# Recognizing a mixed polar and nonpolar site on a GNAT acetyltransferase

A surface that mixes hydrophobic side chains with charges of both signs poses a double problem. A partner must cover the nonpolar patches while compensating any charged groups it deprives of water. Here the surface belongs to a GNAT family acetyltransferase from Actinomycetes, and the partner is a helical minibinder of 67 residues.

Target sequence: MSTDLRILPVAADDERAVRDWHDVHNLIIPPDALTLDEVRERAVRNRLDVAYLGDTLVGCATLRPPTPDNDGTATVIARILPAHRRRGLGTAFYAHVLERARALSPAAVETIVLESNQDGLRFALAHGFTETERYLLPGDTVAYLTLRLP

Starting binder: VSDEEEEARGALSAEPLARIMRRNPHLVEARREFEEIVRSGRARARVLSELYAKHETPLRKAFRDDL

The two are predicted to dock like this:
Amino acid sequence: MSTDLRILPVAADDERAVRDWHDVHNLIIPPDALTLDEVRERAVRNRLDVAYLGDTLVGCATLRPPTPDNDGTATVIARILPAHRRRGLGTAFYAHVLERARALSPAAVETIVLESNQDGLRFALAHGFTETERYLLPGDTVAYLTLRLP
Amino acid sequence: VSDEEEEARGALSAEPLARIMRRNPHLVEARREFEEIVRSGRARARVLSELYAKHETPLRKAFRDDL
């Protein structure tokens, strides 16, 4: 039985989808809060998705497509709001985004997590990702972790 | 604490900066300065942190694009 997730793309001119993606992103990652205009710009460059259970907003995702500038690397990020983290939702949402990424025939698949995001790190490791890089931005105390799917 | 010890502790290294510069060719001045630092063998944590601080707003935005 499916999880009944309804996954919709975010077009930059879809005001509701942009707002919904914006709201989930900013709730999950407050230090990296974005404006609506920044979300619209990101939606032009990347494939963004929002996820719902019925009419309830539960998640957001990003697929950064492979290009020559990123060495053919697809980046996949899927997030479920804490209040809706039930068994299977994150896996189902991630599987959807990963399937779309693989359809682009990338040379590599990556995901990025902050080291403080222990749930995200455990999720990525459980799905076969391994850490390939970490770094701190000057002034930050939390490292960025790059994980790659072999 | 030497520059080498600071780099070993996970400070910003050349590799993530090189990736960000490739993805953001519009950051012409930061990219030129980064390439000069690398070619001159000065890509240590302190020097790269100074480069980051000089161009912090556009570089931080570019790094945050990964999130």

The target presents an exposed nonpolar stretch, Y135 to P138, flanked by acidic E133 and D140. Elsewhere in the site, I29, I112, L114 and Y144 share the surface with D32 and the arginines R42, R45, R64 and R79.

All structures and binding effects described here are model predictions, and experiments might show otherwise. Each variant is compared with the incumbent, the best design so far, and its replacements are kept only if it is superior. Replacement positions always refer to the binder.

## A to E at position 18

This replacement in helix 1 leaves predicted affinity about the same. Neither alanine nor glutamate makes a lasting contact with the target, which may explain the tolerance despite some rearranged contacts at the binder's C terminus.

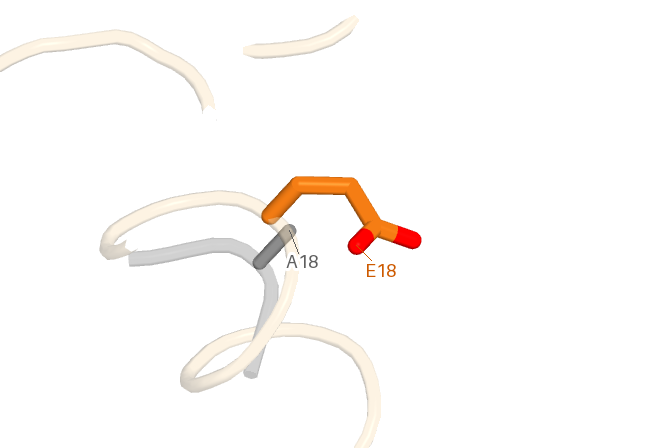
A to E at position 18, with the old side chain gray and the new orange; target residues, blue in other close-ups, are too distant to appear. These views use one predicted model apiece and draw its polar contacts as dashes; the text follows the consensus of the predictions, so the two can differ.

## E to I at position 15 and Y to E at position 52

The variant scores far below the incumbent and has no reliable binding pose. In helix 1, it removes a like-charge pairing with target E133. In helix 3, it substitutes a carboxylate for the ring that rests on target L137 and P138, plausibly the costlier change.

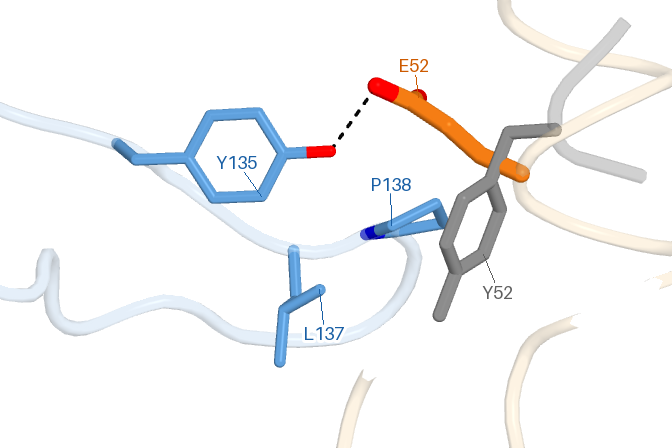
Y to E at position 52, with target Y135, L137 and P138.

## E to D at position 15 and Y to D at position 52

Predicted affinity falls steeply, and the binder's placement is again uncertain. Position 15 keeps its charge this time, so suspicion falls on the feature both variants share: an acid where Y52 covers nonpolar target surface.

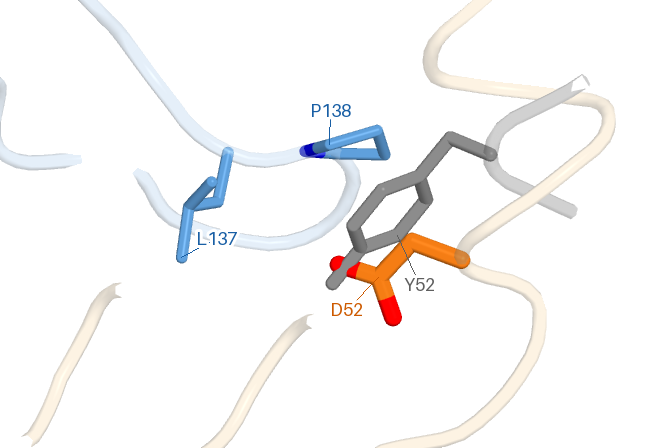
Y to D at position 52, beside target L137 and P138.

## P to E at position 16 and D to H at position 65

This pair is inferior by the score, with no dependable pose. In the incumbent, P16 of helix 1 lies against target E133 and Y135, while D65 of helix 4 forms salt bridges with target R42 and R45. New repulsion from E133 or loss of those bridges could be responsible.

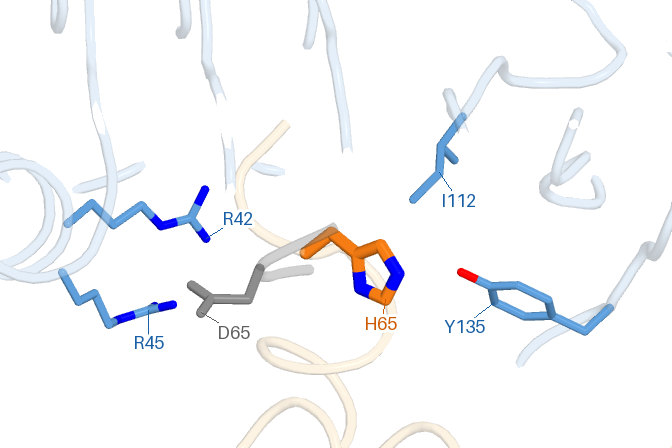
D to H at position 65, with target R42, R45, I112 and Y135.

## Y to P at position 52 and F to D at position 63

The modelled interaction gets much weaker, and its geometry is unresolved. Both binder rings touching target L137 disappear, including F63 of helix 4, which also meets target Y135. Proline may additionally distort helix 3.

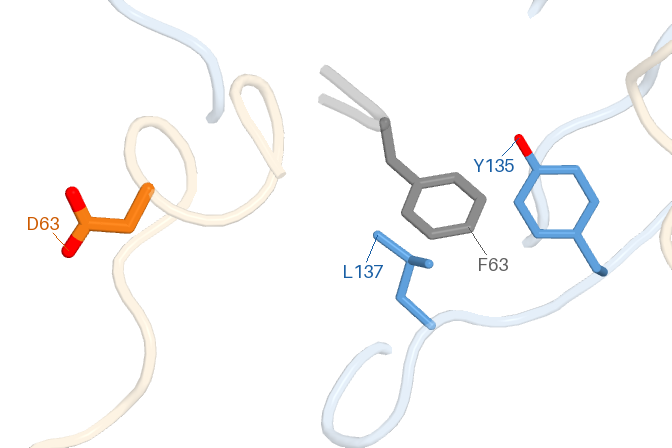
F to D at position 63, with the variant overlaid on the earlier pose beside target Y135 and L137.

## F to Y at position 63

With one added hydroxyl, the variant scores below the incumbent. It cannot be placed with confidence, but the environment of target Y135 and L137 may bury the hydroxyl without offering a suitable hydrogen bond.

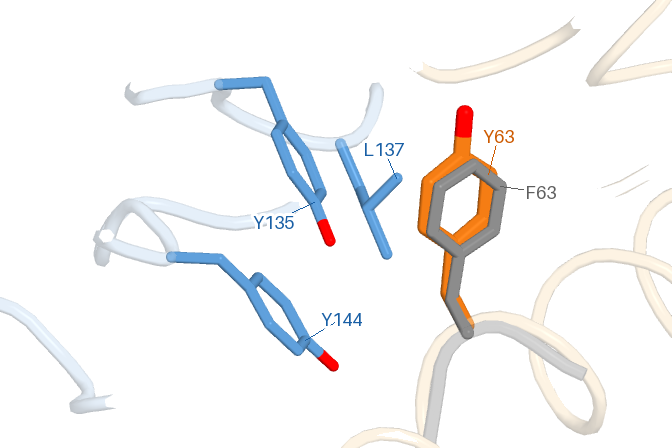
F to Y at position 63, among target Y135, L137 and Y144.

## Y to F at position 52 and A to L at position 53

Predicted affinity rises, and both helix 3 replacements are kept. F52 preserves the packing against target L137 and P138, while L53 reaches P138, a contact alanine lacks. Binder R60 gains a hydrogen bond to the P138 backbone and binder L67 meets target I29, although binder L12 leaves P138. Fuller coverage of the proline is a likely benefit, but the two effects are not separated.

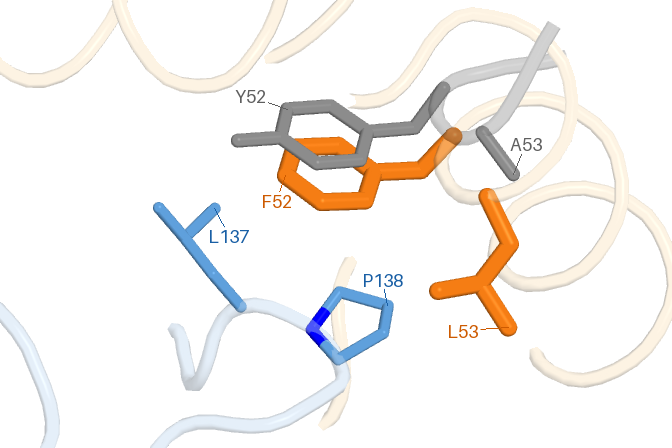
Y to F at position 52 and A to L at position 53, with target L137 and P138.

## R to H at position 22

The variant scores about level with the incumbent, which stays. This helix 1 position trades a salt bridge with target D71 for packing against target D69 and a hydrogen bond to its backbone, apparently an even exchange.

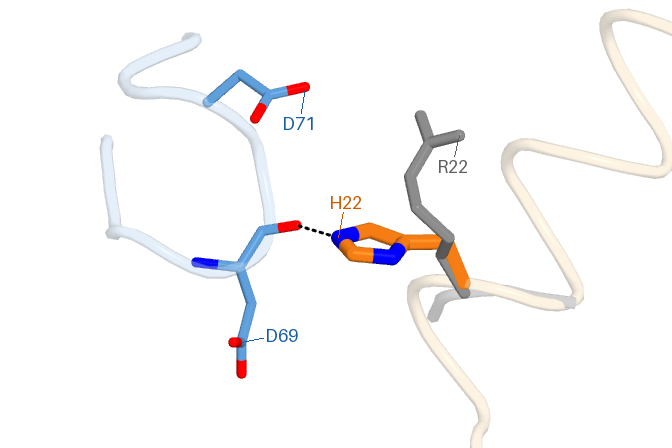
R to H at position 22, near target D69 and D71.

## R to D at position 9 and E to R at position 15

Superior by the score, this variant becomes the incumbent. Loop position 9 has no persistent target contact before or after. R15 only grazes target E133, so a more favorable local charge is a likelier explanation than a firm salt bridge.

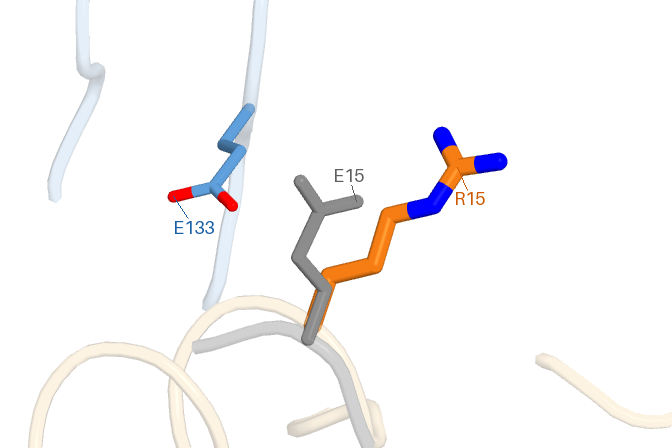
E to R at position 15, near target E133.

## R to V at position 15

The modelled interaction gets weaker. Both residues scarcely reach target E133, so direct contacts do not explain the difference; arginine may supply longer-range attraction or better helix stability.

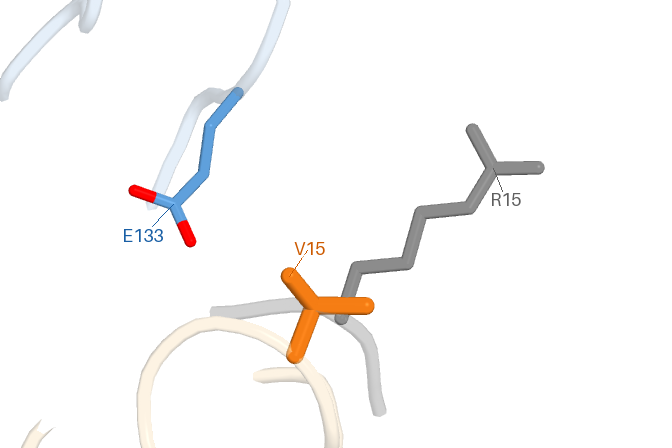
R to V at position 15, near target E133.

## F to V at position 52 and L to F at position 67

Together these lower the predicted affinity. V52 still touches target P138 but loses L137. In the binder's terminal loop, F67 keeps packing against target I29, I112 and Y144, but leaves D32 and trades a backbone hydrogen bond to R79 for packing. Either replacement could carry the cost.

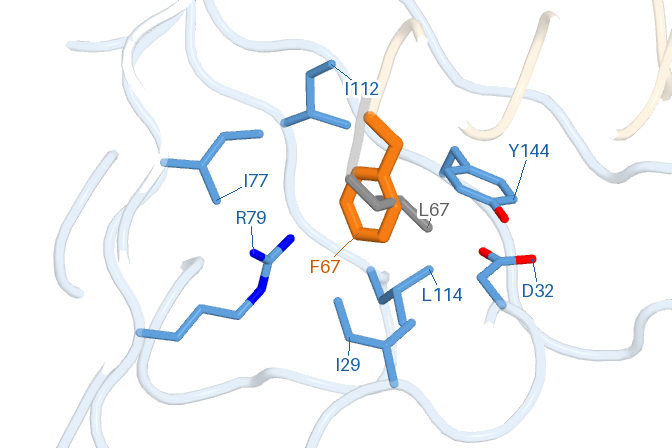
L to F at position 67, among target I29, D32, R79, I112, Y144 and their neighbors.

## P to Q at position 16 and P to V at position 58

The variant is inferior by the score. Q16 retains contact with target E133 and Y135 and adds a hydrogen bond to E133, while position 58 in helix 4 stays off the interface. The contacts leave the decline unexplained; either proline may help shape the binder.

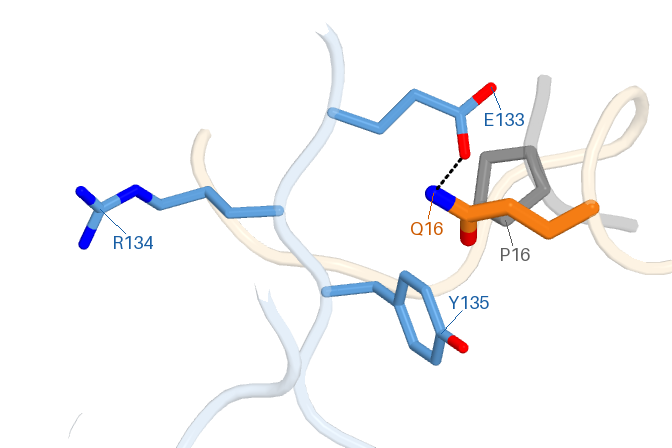
P to Q at position 16, with target E133, R134 and Y135.

## L to Y at position 12 and L to K at position 67

Predicted affinity falls sharply. In its loop, Y12 keeps target P138 but loses Y135. K67 gains a salt bridge with target D32 and a hydrogen bond to Y135, yet gives up I29 and R79. The new polar contacts seem a poor substitute for leucine packing.

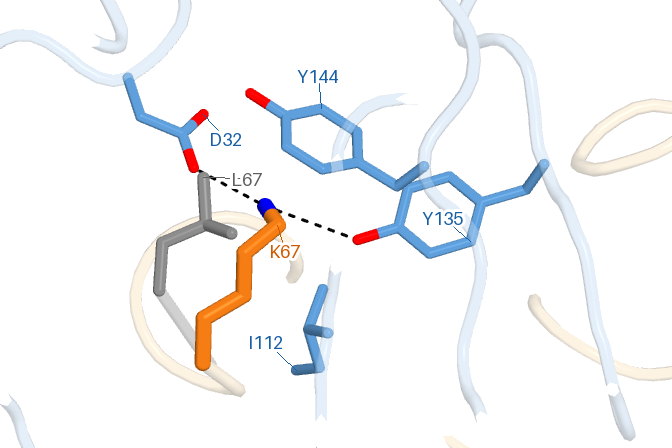
L to K at position 67, with the old binder overlaid on the new pose beside target D32, I112, Y135 and Y144.

## R to Y at position 60

This helix 4 replacement scores below the incumbent. Tyrosine lies against target L137, but that evidently does not repay the loss of arginine's salt bridge with target D140 and hydrogen bond to the P138 backbone.

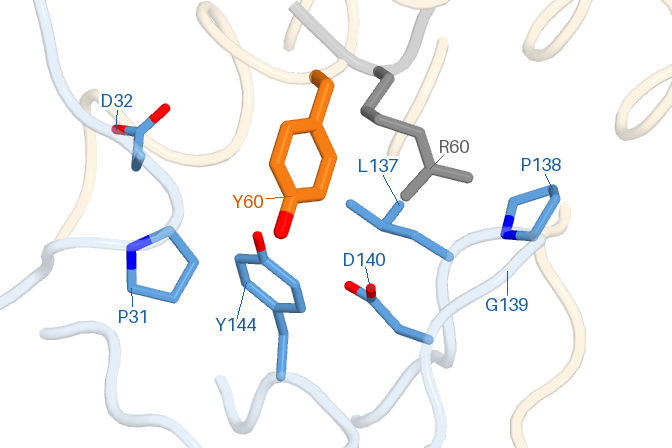
R to Y at position 60, with target residues including L137, P138 and D140.

## R to D at position 60 and F to L at position 63

The modelled interaction gets far weaker, and no trustworthy pose emerges. Aspartate could repel target D140, while leucine may cover target Y135 and L137 less fully than a ring does.

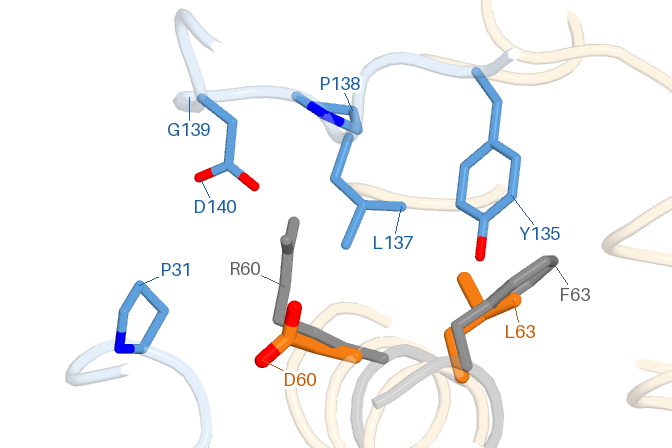
R to D at position 60 and F to L at position 63, with target residues including Y135, L137 and D140.

## L to D at position 12 and F to Y at position 52

By the score, this variant is greatly inferior. D12 loses leucine's contacts with target Y135 and P138, and binder R22 loses its bridge to target D71. Since Y52 keeps the contacts of F52, position 12 is the likelier cause.

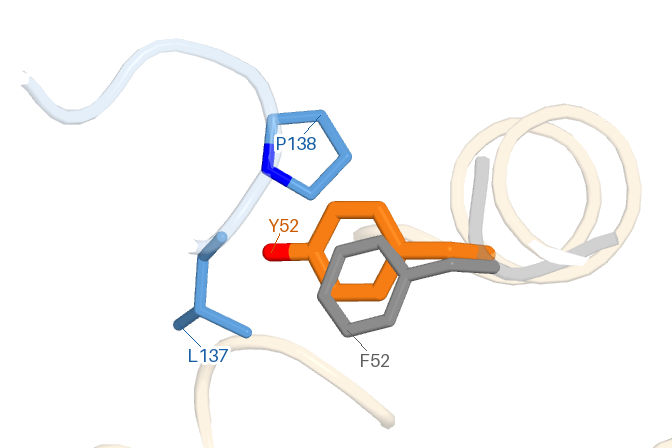
F to Y at position 52, beside target L137 and P138.

## D to L at position 66

The modelled interaction gets stronger, and this helix 4 replacement is carried forward. A salt bridge with target R64 gives way to a hydrogen bond from the binder's backbone. That exchange alone does not explain the gain; leucine may cost less to desolvate or better support the helix.

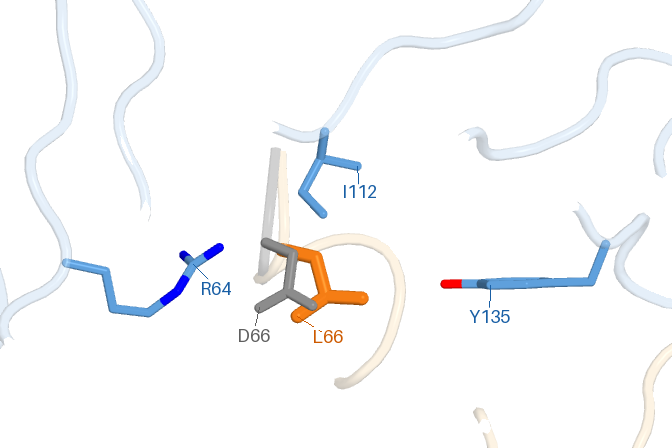
D to L at position 66, with target R64, I112 and Y135.

## L to F at position 51 and F to Y at position 52

Predicted affinity is essentially unchanged, so the incumbent stands. Position 51 in helix 3 remains out of steady contact, and either ring at 52 covers target L137 and P138. Binder R23 loses a salt bridge with target E110 without evident net cost.

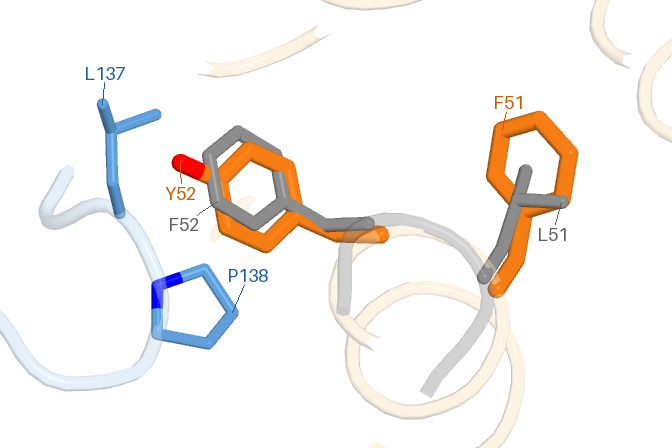
L to F at position 51 and F to Y at position 52, with target L137 and P138.

## R to E at position 64 and L to F at position 67

The pair scores below the incumbent. Binder E64, in helix 4, brings a like charge close to target D32. F67 adds packing against target I77, R79 and I112, but leaves D32 and shifts its backbone hydrogen bond from R79 to target T62. Repulsion, altered terminal fit or both may contribute.

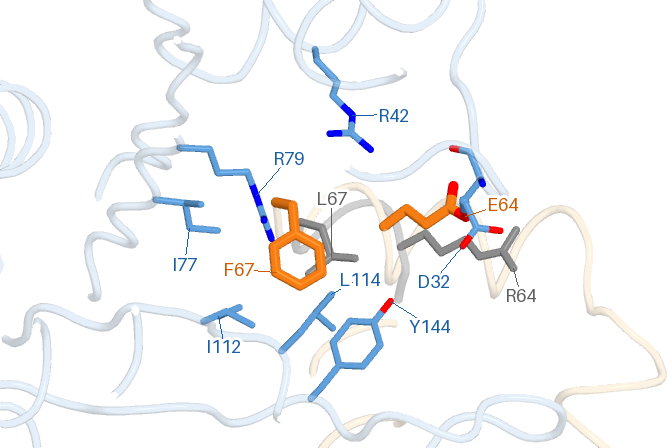
R to E at position 64 and L to F at position 67, with target residues including D32, R42, I77, R79 and I112.

## What the site asks of a binder

The best design scores far above the start and has a confidently predicted interface. It carries R to D at position 9, E to R at position 15, Y to F at position 52, A to L at position 53 and D to L at position 66.

Final binder: VSDEEEEADGALSARPLARIMRRNPHLVEARREFEEIVRSGRARARVLSELFLKHETPLRKAFRDLL

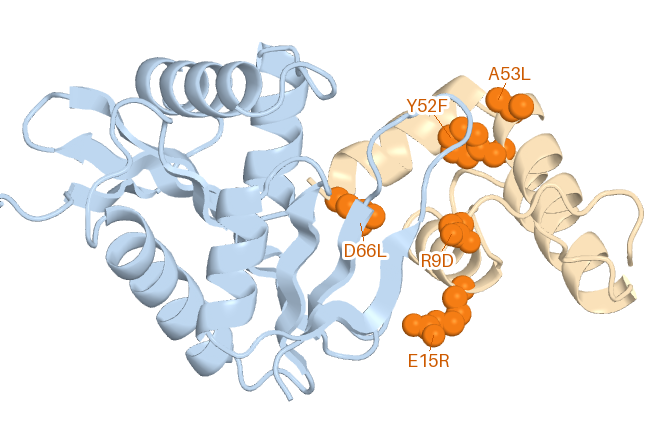
The final complex, with the target pale blue, the binder pale orange and side chains that differ from the start as orange spheres.

The predictions favor nonpolar coverage of target Y135, L137 and P138: leucine at binder position 12, an aromatic ring at 52 with leucine beside it at 53, and phenylalanine at 63. A backbone hydrogen bond joins binder G10 to target L136 within this stretch. At the C terminus, leucine is preferred at 66 and, judging from paired replacements, at 67, where it meets target I29, L114 and Y144.

Around this packing, the favored charges complement the target. Binder R19, R60 and D65 pair with target E133, D140 and R42/R45, respectively, and arginine is retained at binder positions 15 and 64. The predictions discourage acids at 12, 52, 60, 63 and 64, and the joint loss of prolines 16 and 58, though that evidence comes from double replacements. Valine at 15 and tyrosine at 60 or 63 each lower predicted affinity on their own.